Q: A methionine at the very tip of the target chain lies in the binding site. The target is an HPr family phosphocarrier protein from Enterocloster: MLMRQVDLKAMAVRPISISYLIQTANQFDCDIYMMSSRESANVKNYDEMKKVSMNMSPLVFYFKGSDEEEAGERIQRIFTLS

The starting binder is a nanobody: QVQLQESGGGLVQPGGSLRLSCAASGLTFNTNVLGWFRQAPGKEREFVAMILRAFNVPDYADSVKGRFTISRDNGKNTVYLQMDSLKPEDTAVYYCAAATGFSDSGDVRKRFNSWGQGTQVTVSS

Predicted structure:
């Protein structure tokens, strides 16, 4: 199980699309979970994700599966300047 | 302050079963992972199992997969380790552990920072 923490204060200028995050997560076989101080969601579950606020920092992601390293890198790139 | 108290250890014959309990207190929203480690005499402490609290999602060491089951009580801060098909190599002190607030990305198994006193499990014929 891999953990990655994202600091939204260092986030790119553009807002992060929940739909884009879900689409990206669904490209991987591993389970992907997101947590903040108030909220938690399975990133592949639209009903859970539509209730999440993306303006809370920090966000913590957990990855469990064979492609967890690749998924972790890909998801982290969504939140970093590039 | 996170406090962890193990119970349920004892002596059992090979092929037997035991259920360990860990009573946790002082948990915060930042305490995302609870788990079990073990240490046999003359060996380093090794990972056994962990559970992601918010999602009730388990992960296991290969050596115990299919024999051990981690779970938690929905209404309580209690974590369980059901140990079935016990072998002499499972003999160890078992520690409950918690992982709180990480600054670094990485393997969750290496991020545990709170520990109980341990409970002895002895598997002997």
């Amino acid at each position: 199980m891999l953990m990655r923490q994202v600091d939204l204060k260092a986030m790119a200028v553009r807002p992060i699309s929940i739909s884009y995050l879900i689409q990206t997560a669904n490209q991987f076989d591993c389970d992907i979970y997101m947590m903040s101080s108030r909220e938690s969601a399975n990133v592949k579950n639209y009903d859970e994700m539509k209730k999440v606020s993306m303006n809370m920092s920090p966000l913590v992601f957990y990855f469990k599966g064979s492609d967890e390293e690749e998924a972790g890198e890909r998801i982290q790139r969504i939140f970093t300047l590039s | 302050q996170v406090q962890l108290q193990e119970s349920g250890g004892g002596l059992v014959q090979p092929g037997g079963s035991l259920r360990l309990s860990c009573a946790a207190s002082g948990l915060t929203f930042n305490t995302n992972v609870l788990g079990w480690f073990r240490q046999a005499p003359g060996k380093e402490r090794e990972f056994v199992a962990m559970i992601l609290r918010a999602f009730n999602v388990p992960d296991y060491a290969d050596s115990v997969k299919g024999r051990f089951t981690i779970s938690r009580d929905n209404g309580k801060n209690t974590v369980y380790l059901q140990m079935d098909s016990l072998k002499p190599e499972d003999t160890a002190v078992y520690y409950c552990a918690a992982a709180t607030g990480f600054s670094d990305s990485g393997d969750v198994r290496k991020r545990f920072n709170s520990w109980g006193q341990g409970t002895q499990v002895t598997v002997s014929s």

How do they meet?

A: The binder's CDR3 loop pairs backbone to backbone with that methionine, Met1, and with Met3. CDR1 and CDR2 cover the target's Tyr33, Met35 and Tyr62. Every structure and every effect on binding here is computed, not measured. Numbering runs sequentially along each chain rather than by an antibody scheme. Edited residues are always the binder's, and their contacts are the target's.

Q: Phe55 in CDR2 lies against the target's Tyr33, Met35, Ser40 and Ala41. With tryptophan in its place, is binding more or less avid?

A: Apparently neither; predicted binding looks unchanged, so the start remains the running best. The larger ring reaches Met34 and Tyr62 but leaves Met35, and the binder's Leu52 loses Tyr33. Gains and losses may cancel.

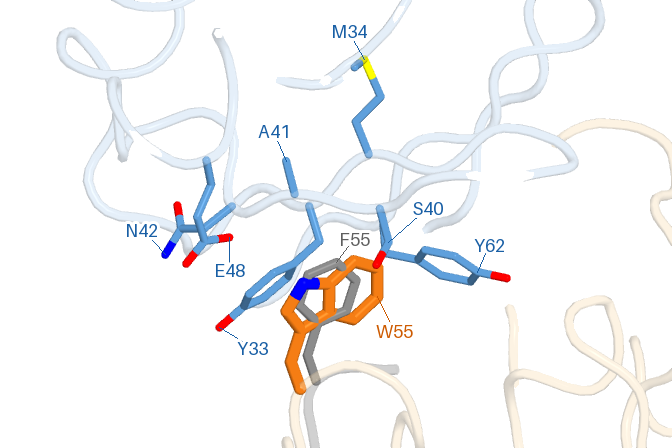
Tryptophan in place of Phe55 near Tyr33, Met34 and Tyr62, with the old side chain gray, the new one orange and target residues blue. Each close-up shows one of several predicted models, with close polar atoms joined by dashes; a bond that most other predictions lack is treated as absent in the text.

Q: Next come tyrosine in place of Phe55, threonine in place of Asp59 and methionine in place of Asp104. Asp59 hydrogen-bonds to Met1's backbone and touches Lys64; Asp104 grazes Met3. Is the association less stable?

A: Yes, much less, as modelled. No reliable binding position emerges, so contacts cannot say which edit is responsible.

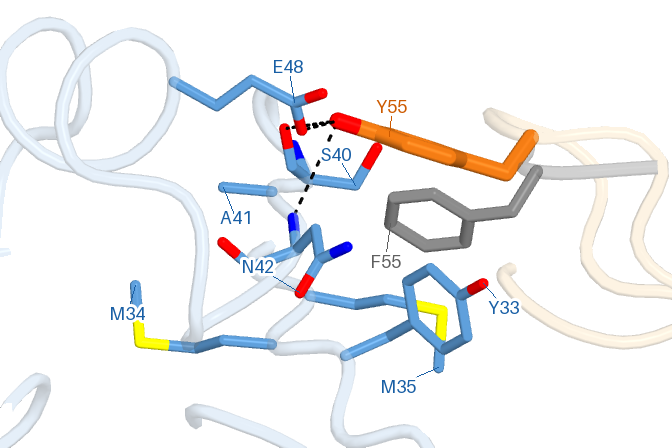
Tyrosine in place of Phe55, with the target's Tyr33, Met35 and Ser40.

Q: What's the verdict on isoleucine in place of Phe29, tyrosine in place of Leu52, leucine in place of Phe55 and tyrosine in place of Gly106? Phe29 touches Ser37; Leu52 meets Tyr33, Met35 and Tyr62; Gly106 pairs with Met3's backbone.

A: Unfavourable, with far weaker predicted binding and no trustworthy placement. Reshaping neighbouring hydrophobic side chains may spoil their fit, though all three loops change at once.

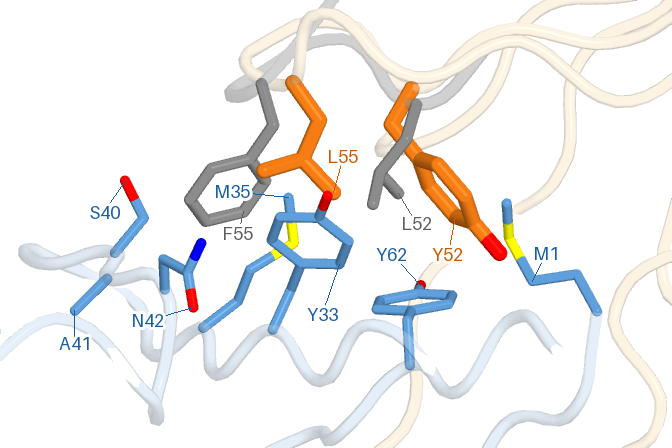
Leucine in place of Phe55 and tyrosine in place of Leu52, laid onto the earlier pose beside the target's Tyr33, Met35 and Tyr62.

Q: Which direction does binding move with histidine in place of Asp104, which only grazes Met3?

A: Nowhere; the prediction stays flat. Histidine also just brushes Met3, suggesting neither side chain contributes much.

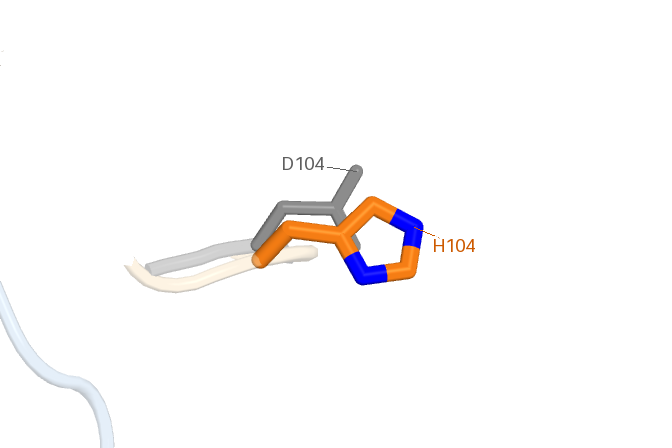
Histidine in place of Asp104, with no target residue near enough to draw.

Q: Take leucine in place of Phe29, arginine in place of Asp59 and leucine in place of Phe102. The originals touch Ser37, Met1 with Lys64, and Met3, respectively. Does affinity beat the running best?

A: No, predicted affinity is far poorer, and the binder's position is uncertain. Arginine might repel the target's Lys64, but it is never tested alone.

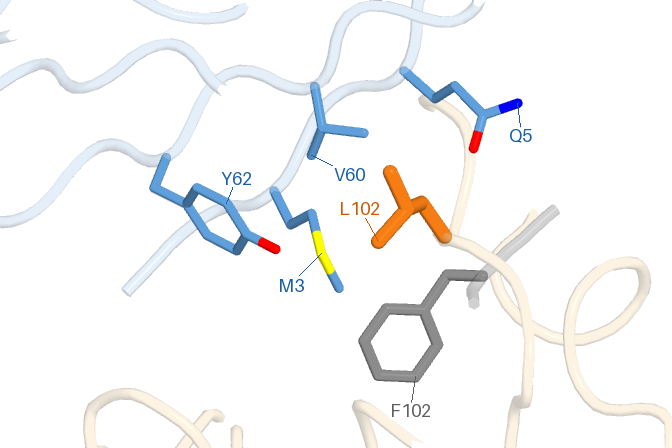
Leucine in place of Phe102, with the target's Met3, Gln5 and Tyr62.

Q: Val57 touches Tyr33, while the backbones of Pro58 and Gly106 bond to Lys64 and Met3. After aspartate in place of Val57, tyrosine in place of Pro58 and histidine in place of Gly106, is binding more or less avid?

A: Less avid, the prediction suggests. Both backbone bonds survive, and His106 touches Arg4 as the binder's Ser105 leaves it. Asp57 gains a hydrogen bond to Tyr33 and a salt bridge with Lys64, but sits near the target's Asp31, where repulsion may offset them.

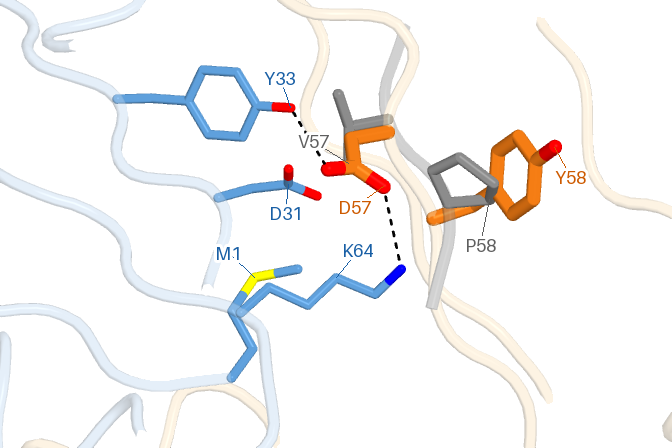
Aspartate in place of Val57 and tyrosine in place of Pro58, with the target's Asp31, Tyr33 and Lys64.

Q: Phe102 rests on Met3. Does isoleucine in its place make the association less stable?

A: No, computed stability is about the same. Isoleucine makes no lasting target contact, so the ring's packing seems dispensable.

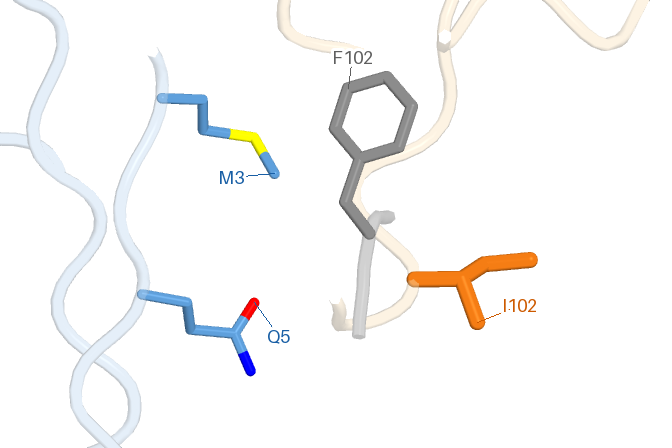
Isoleucine in place of Phe102, with the target's Met3 and Gln5.

Q: What's the verdict on lysine in place of Phe29, the CDR1 residue against Ser37?

A: Neutral; predicted binding is unchanged. Lysine only skims Ser37, so this contact probably carries little weight.

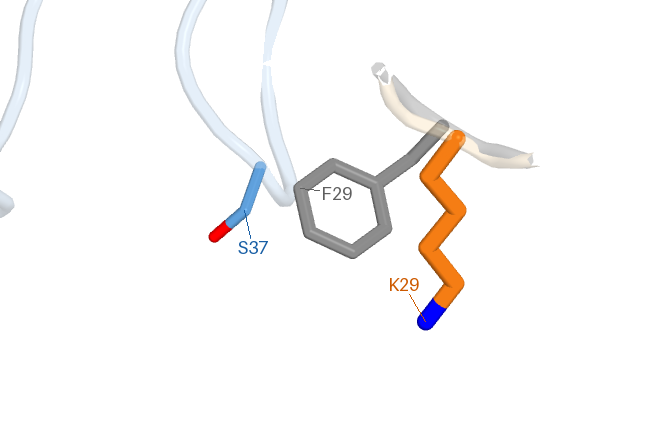
Lysine in place of Phe29, beside the target's Ser37.

Q: Consider histidine in place of Phe29, tryptophan in place of Asn32 and leucine in place of Val108. Besides Phe29's contact with Ser37, Asn32 touches Met35 and hydrogen-bonds to Tyr62. Val108 pairs with Met1's backbone and nestles against Met1, Leu2, Met3 and Tyr62. Which way does binding move?

A: Downward, in the prediction, with no dependable arrangement. Larger side chains at 32 or 108 could crowd the target's Tyr62.

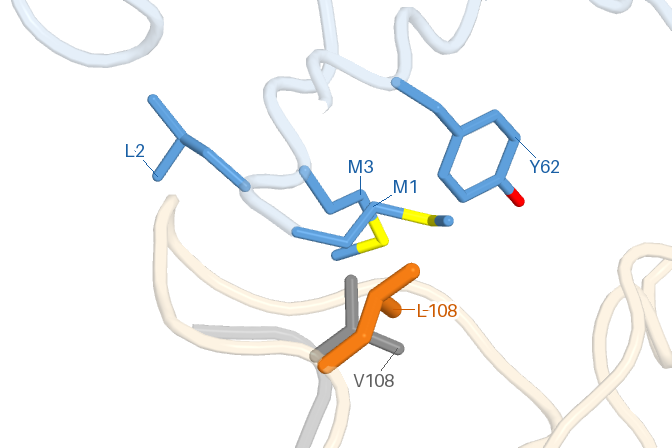
Leucine in place of Val108, with the target's Met1, Leu2, Met3 and Tyr62.

Q: Now alanine in place of Leu52, proline in place of Ser105, tyrosine in place of Gly106 and serine in place of Asp107. Leu52 covers Tyr33, Met35 and Tyr62, Ser105 touches Arg4, Gly106 pairs with Met3, and Asp107 grazes Met1 and Leu2. Is affinity better?

A: No, it is predicted to be far poorer, without a credible docking. Alanine removes hydrophobic bulk and proline restricts the backbone; either might contribute.

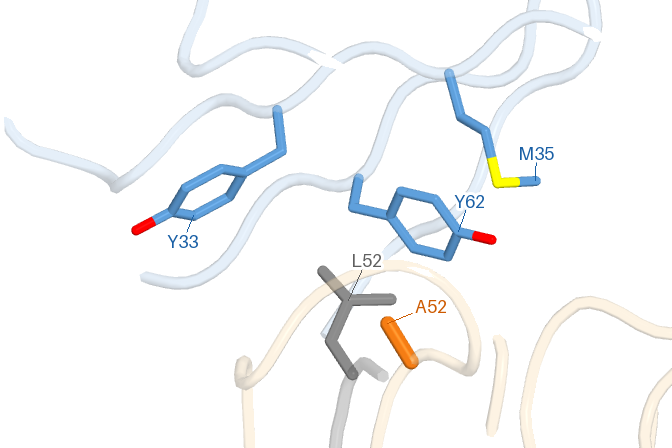
Alanine in place of Leu52, with the target's Tyr33, Met35 and Tyr62.

Q: Tryptophan in place of Phe55 returns, with valine in place of Ala99, proline in place of Phe102 and aspartate in place of Ser103. Phe55 lies on the Tyr33 patch and Phe102 on Met3; the others lack steady contacts. More or less avid?

A: More avid, as modelled, and this becomes the running best. Trp55 again reaches Met34 and Tyr62, while Pro102 and Asp103 brush Gln5. The binder's Phe29 gains Met35, Arg38 and Glu39, though Asn32 loses Tyr62 and Leu52 loses Tyr33. Tryptophan alone was neutral, so the CDR3 edits probably matter, perhaps by reshaping the loop.

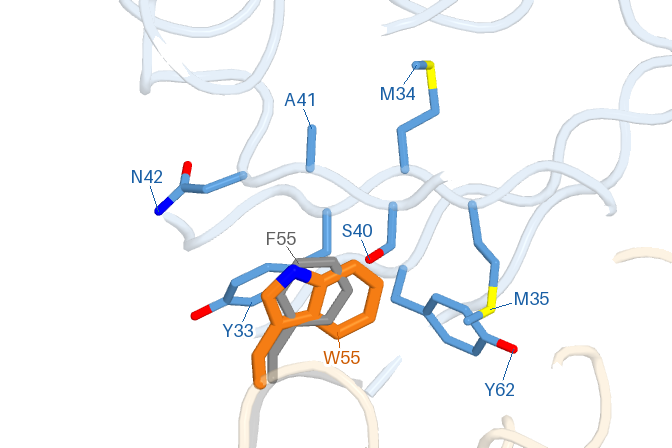
Tryptophan in place of Phe55, with the target's Tyr33, Met34, Ala41 and Tyr62.

Q: On that design, Ala54 grazes Met35 and Ser40, Val57 touches Tyr33, and Asp59 now only skims Met1 and Lys64. Do leucine in place of Ala54, threonine in place of Val57 and asparagine in place of Asp59 destabilize the association?

A: Yes, it is predicted to be less stable. Leu54 adds no contact, and Thr57 and Asn59 both lie against Lys64. Losing hydrophobic contact between 57 and Tyr33, or the negative charge near Lys64, may be the cost.

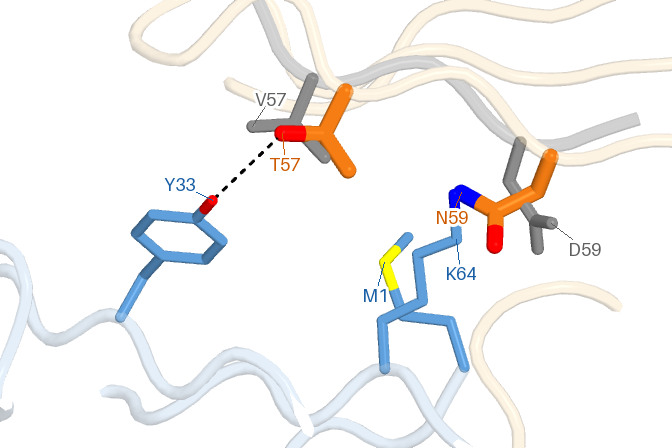
Threonine in place of Val57 and asparagine in place of Asp59, with the target's Met1, Tyr33 and Lys64.

Q: What's the verdict on glycine in place of Asn32, which still touches Met35?

A: Neutral, by prediction. Glycine scarcely reaches Met35 or Tyr62, while the binder's Leu52 regains Tyr33, possibly compensating.

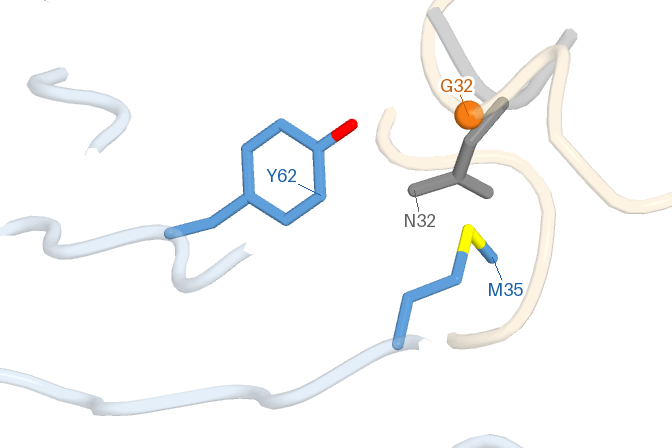
Glycine in place of Asn32, with the target's Met35 and Tyr62.

Q: Asp104 still just brushes Met3. Which direction does binding move with glycine in its place?

A: Upward, as computed, giving a new running best. Gly104's backbone hydrogen-bonds to the target's Gln5. Since histidine here was neutral on the starting design, glycine's flexibility is a likelier explanation than removing the charge.

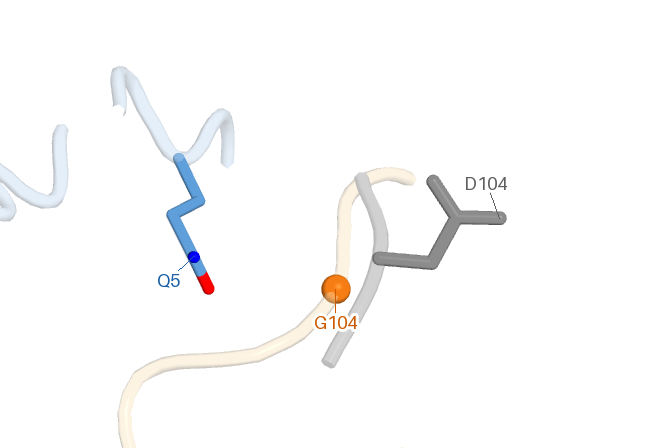
Glycine in place of Asp104, beside the target's Gln5.

Q: Ser105 touches Arg4 and now hydrogen-bonds to Gln5's backbone. Does tyrosine in its place improve affinity?

A: No, predicted affinity is poorer. Tyrosine keeps Arg4 but loses the bond, presumably because its hydroxyl sits too far out to replace serine's.

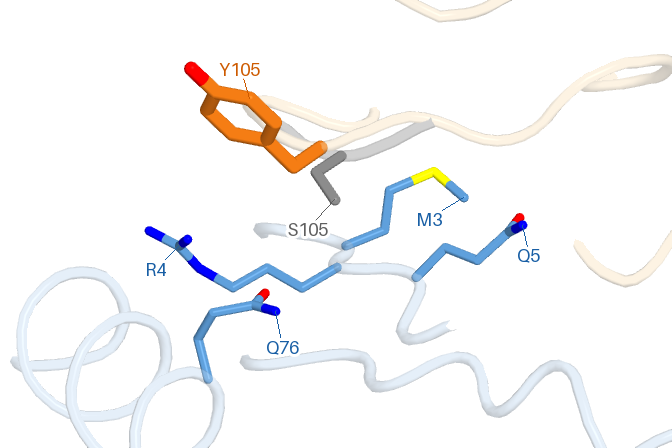
Tyrosine in place of Ser105, with the target's Arg4 and Gln5.

Q: Val57 touches Tyr33, Asp103's backbone now bonds to Gln5, and Asp107 grazes Met1 and Leu2. After isoleucine in place of Val57, glycine in place of Asp103 and glutamine in place of Asp107, is binding more or less avid?

A: More avid, the prediction indicates, and all three carry forward. Ile57 and Gly103 keep their predecessors' contacts. Gln107 hydrogen-bonds to Met1's backbone, Glu68 and Glu69. A longer, neutral hydrogen-bond donor plausibly suits those acids better than aspartate, though the edit is not isolated.

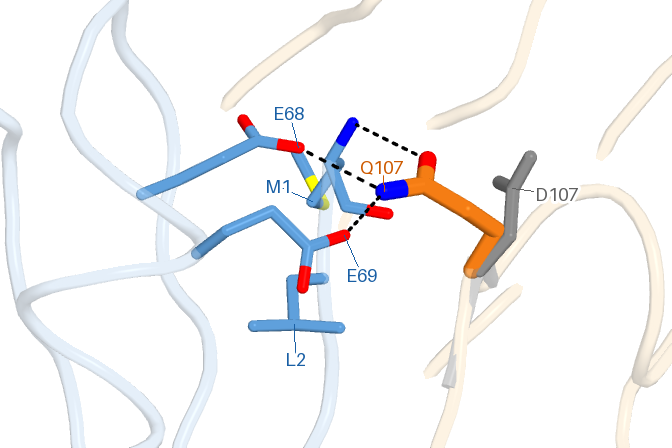
Glutamine in place of Asp107, with the target's Met1, Glu68 and Glu69.

Q: Asp59 rests on Met1 and Lys64, while Gly103 and Gly106 make backbone bonds to Gln5 and Met3. Do serine in place of Asp59, aspartate in place of Gly103 and threonine in place of Gly106 make the association less stable?

A: Yes, much less in the prediction. Thr106 still pairs with Met3, but Ser59 hardly reaches its neighbours. Positions 103, 104 and 105 lose their bonds to Gln5, and Gln107 loses its bond to Met1. Asp103 was tolerated earlier, so branched threonine may be distorting the loop.

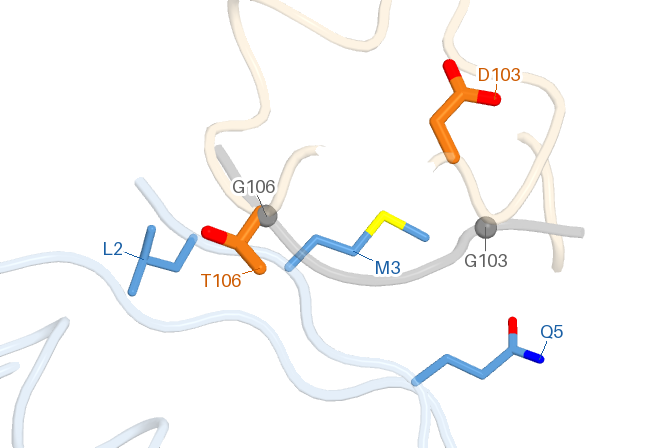
Threonine in place of Gly106 and aspartate in place of Gly103, with the target's Leu2, Met3 and Gln5.

Q: What's the verdict on tyrosine in place of Leu52, glutamate in place of Gln107, isoleucine in place of Val108 and valine in place of Arg111? Leu52 now touches Met1 and Tyr62, Gln107 bonds to Met1, Glu68 and Glu69, Val108 lies along Met1 to Met3, and Arg111 touches Met3.

A: Unfavourable: predicted binding is far weaker, with no settled placement. Glutamate would face two target acids, a plausible but unisolated cause.

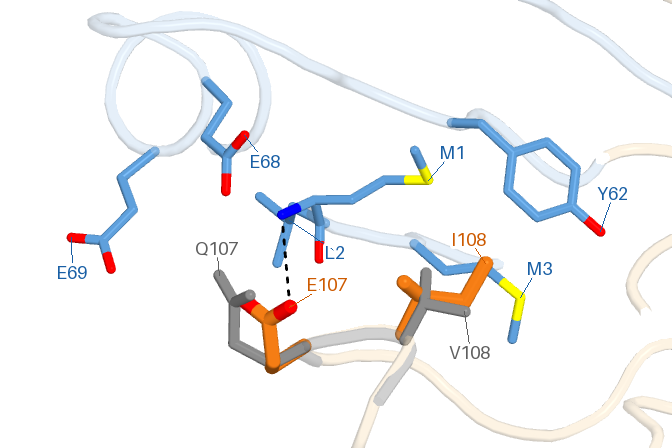
Isoleucine in place of Val108 and glutamate in place of Gln107, with the target's Met1, Met3, Glu68 and Glu69.

Q: Which design is best overall?

A: The one carrying Trp55, Ile57, Val99, Pro102, Gly103, Gly104 and Gln107: QVQLQESGGGLVQPGGSLRLSCAASGLTFNTNVLGWFRQAPGKEREFVAMILRAWNIPDYADSVKGRFTISRDNGKNTVYLQMDSLKPEDTAVYYCAAVTGPGGSGQVRKRFNSWGQGTQVTVSS

Its predicted binding is far better than the start's, with moderate confidence in the interface.

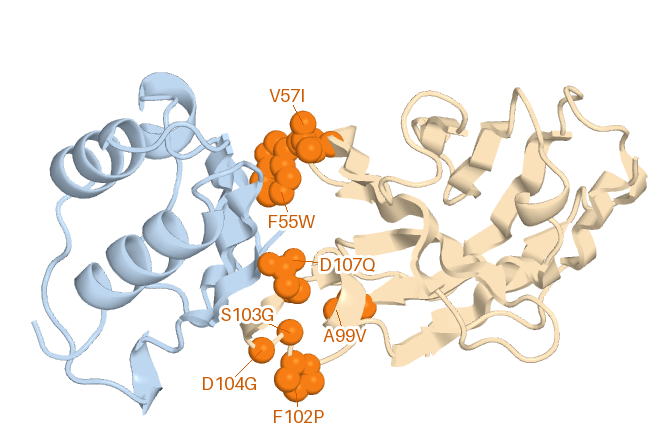
The final complex, with the target pale blue, the binder pale orange and side chains differing from the start as orange spheres.

Q: What does this target want from a binder?

A: The predictions favor a CDR3 that hydrogen-bonds along the target's Met1 to Gln5: glycines at binder positions 103, 104 and 106, serine at 105, and valine at 108. Neutral glutamine at 107 suits the target's Glu68 and Glu69. In CDR2 they favor leucine at 52, a large aromatic at 55 and a branched hydrophobic residue at 57 over the target's Tyr33 and Tyr62 patch, with aspartate at 59 near Lys64. Binder positions 29, 32 and 102 tolerate some single edits.

They disfavor tyrosine at 105. Less certainly, because those edits came in groups, they disfavor replacing Leu52, Asp59, Gly106 or Val108, and placing acids beside the target's own.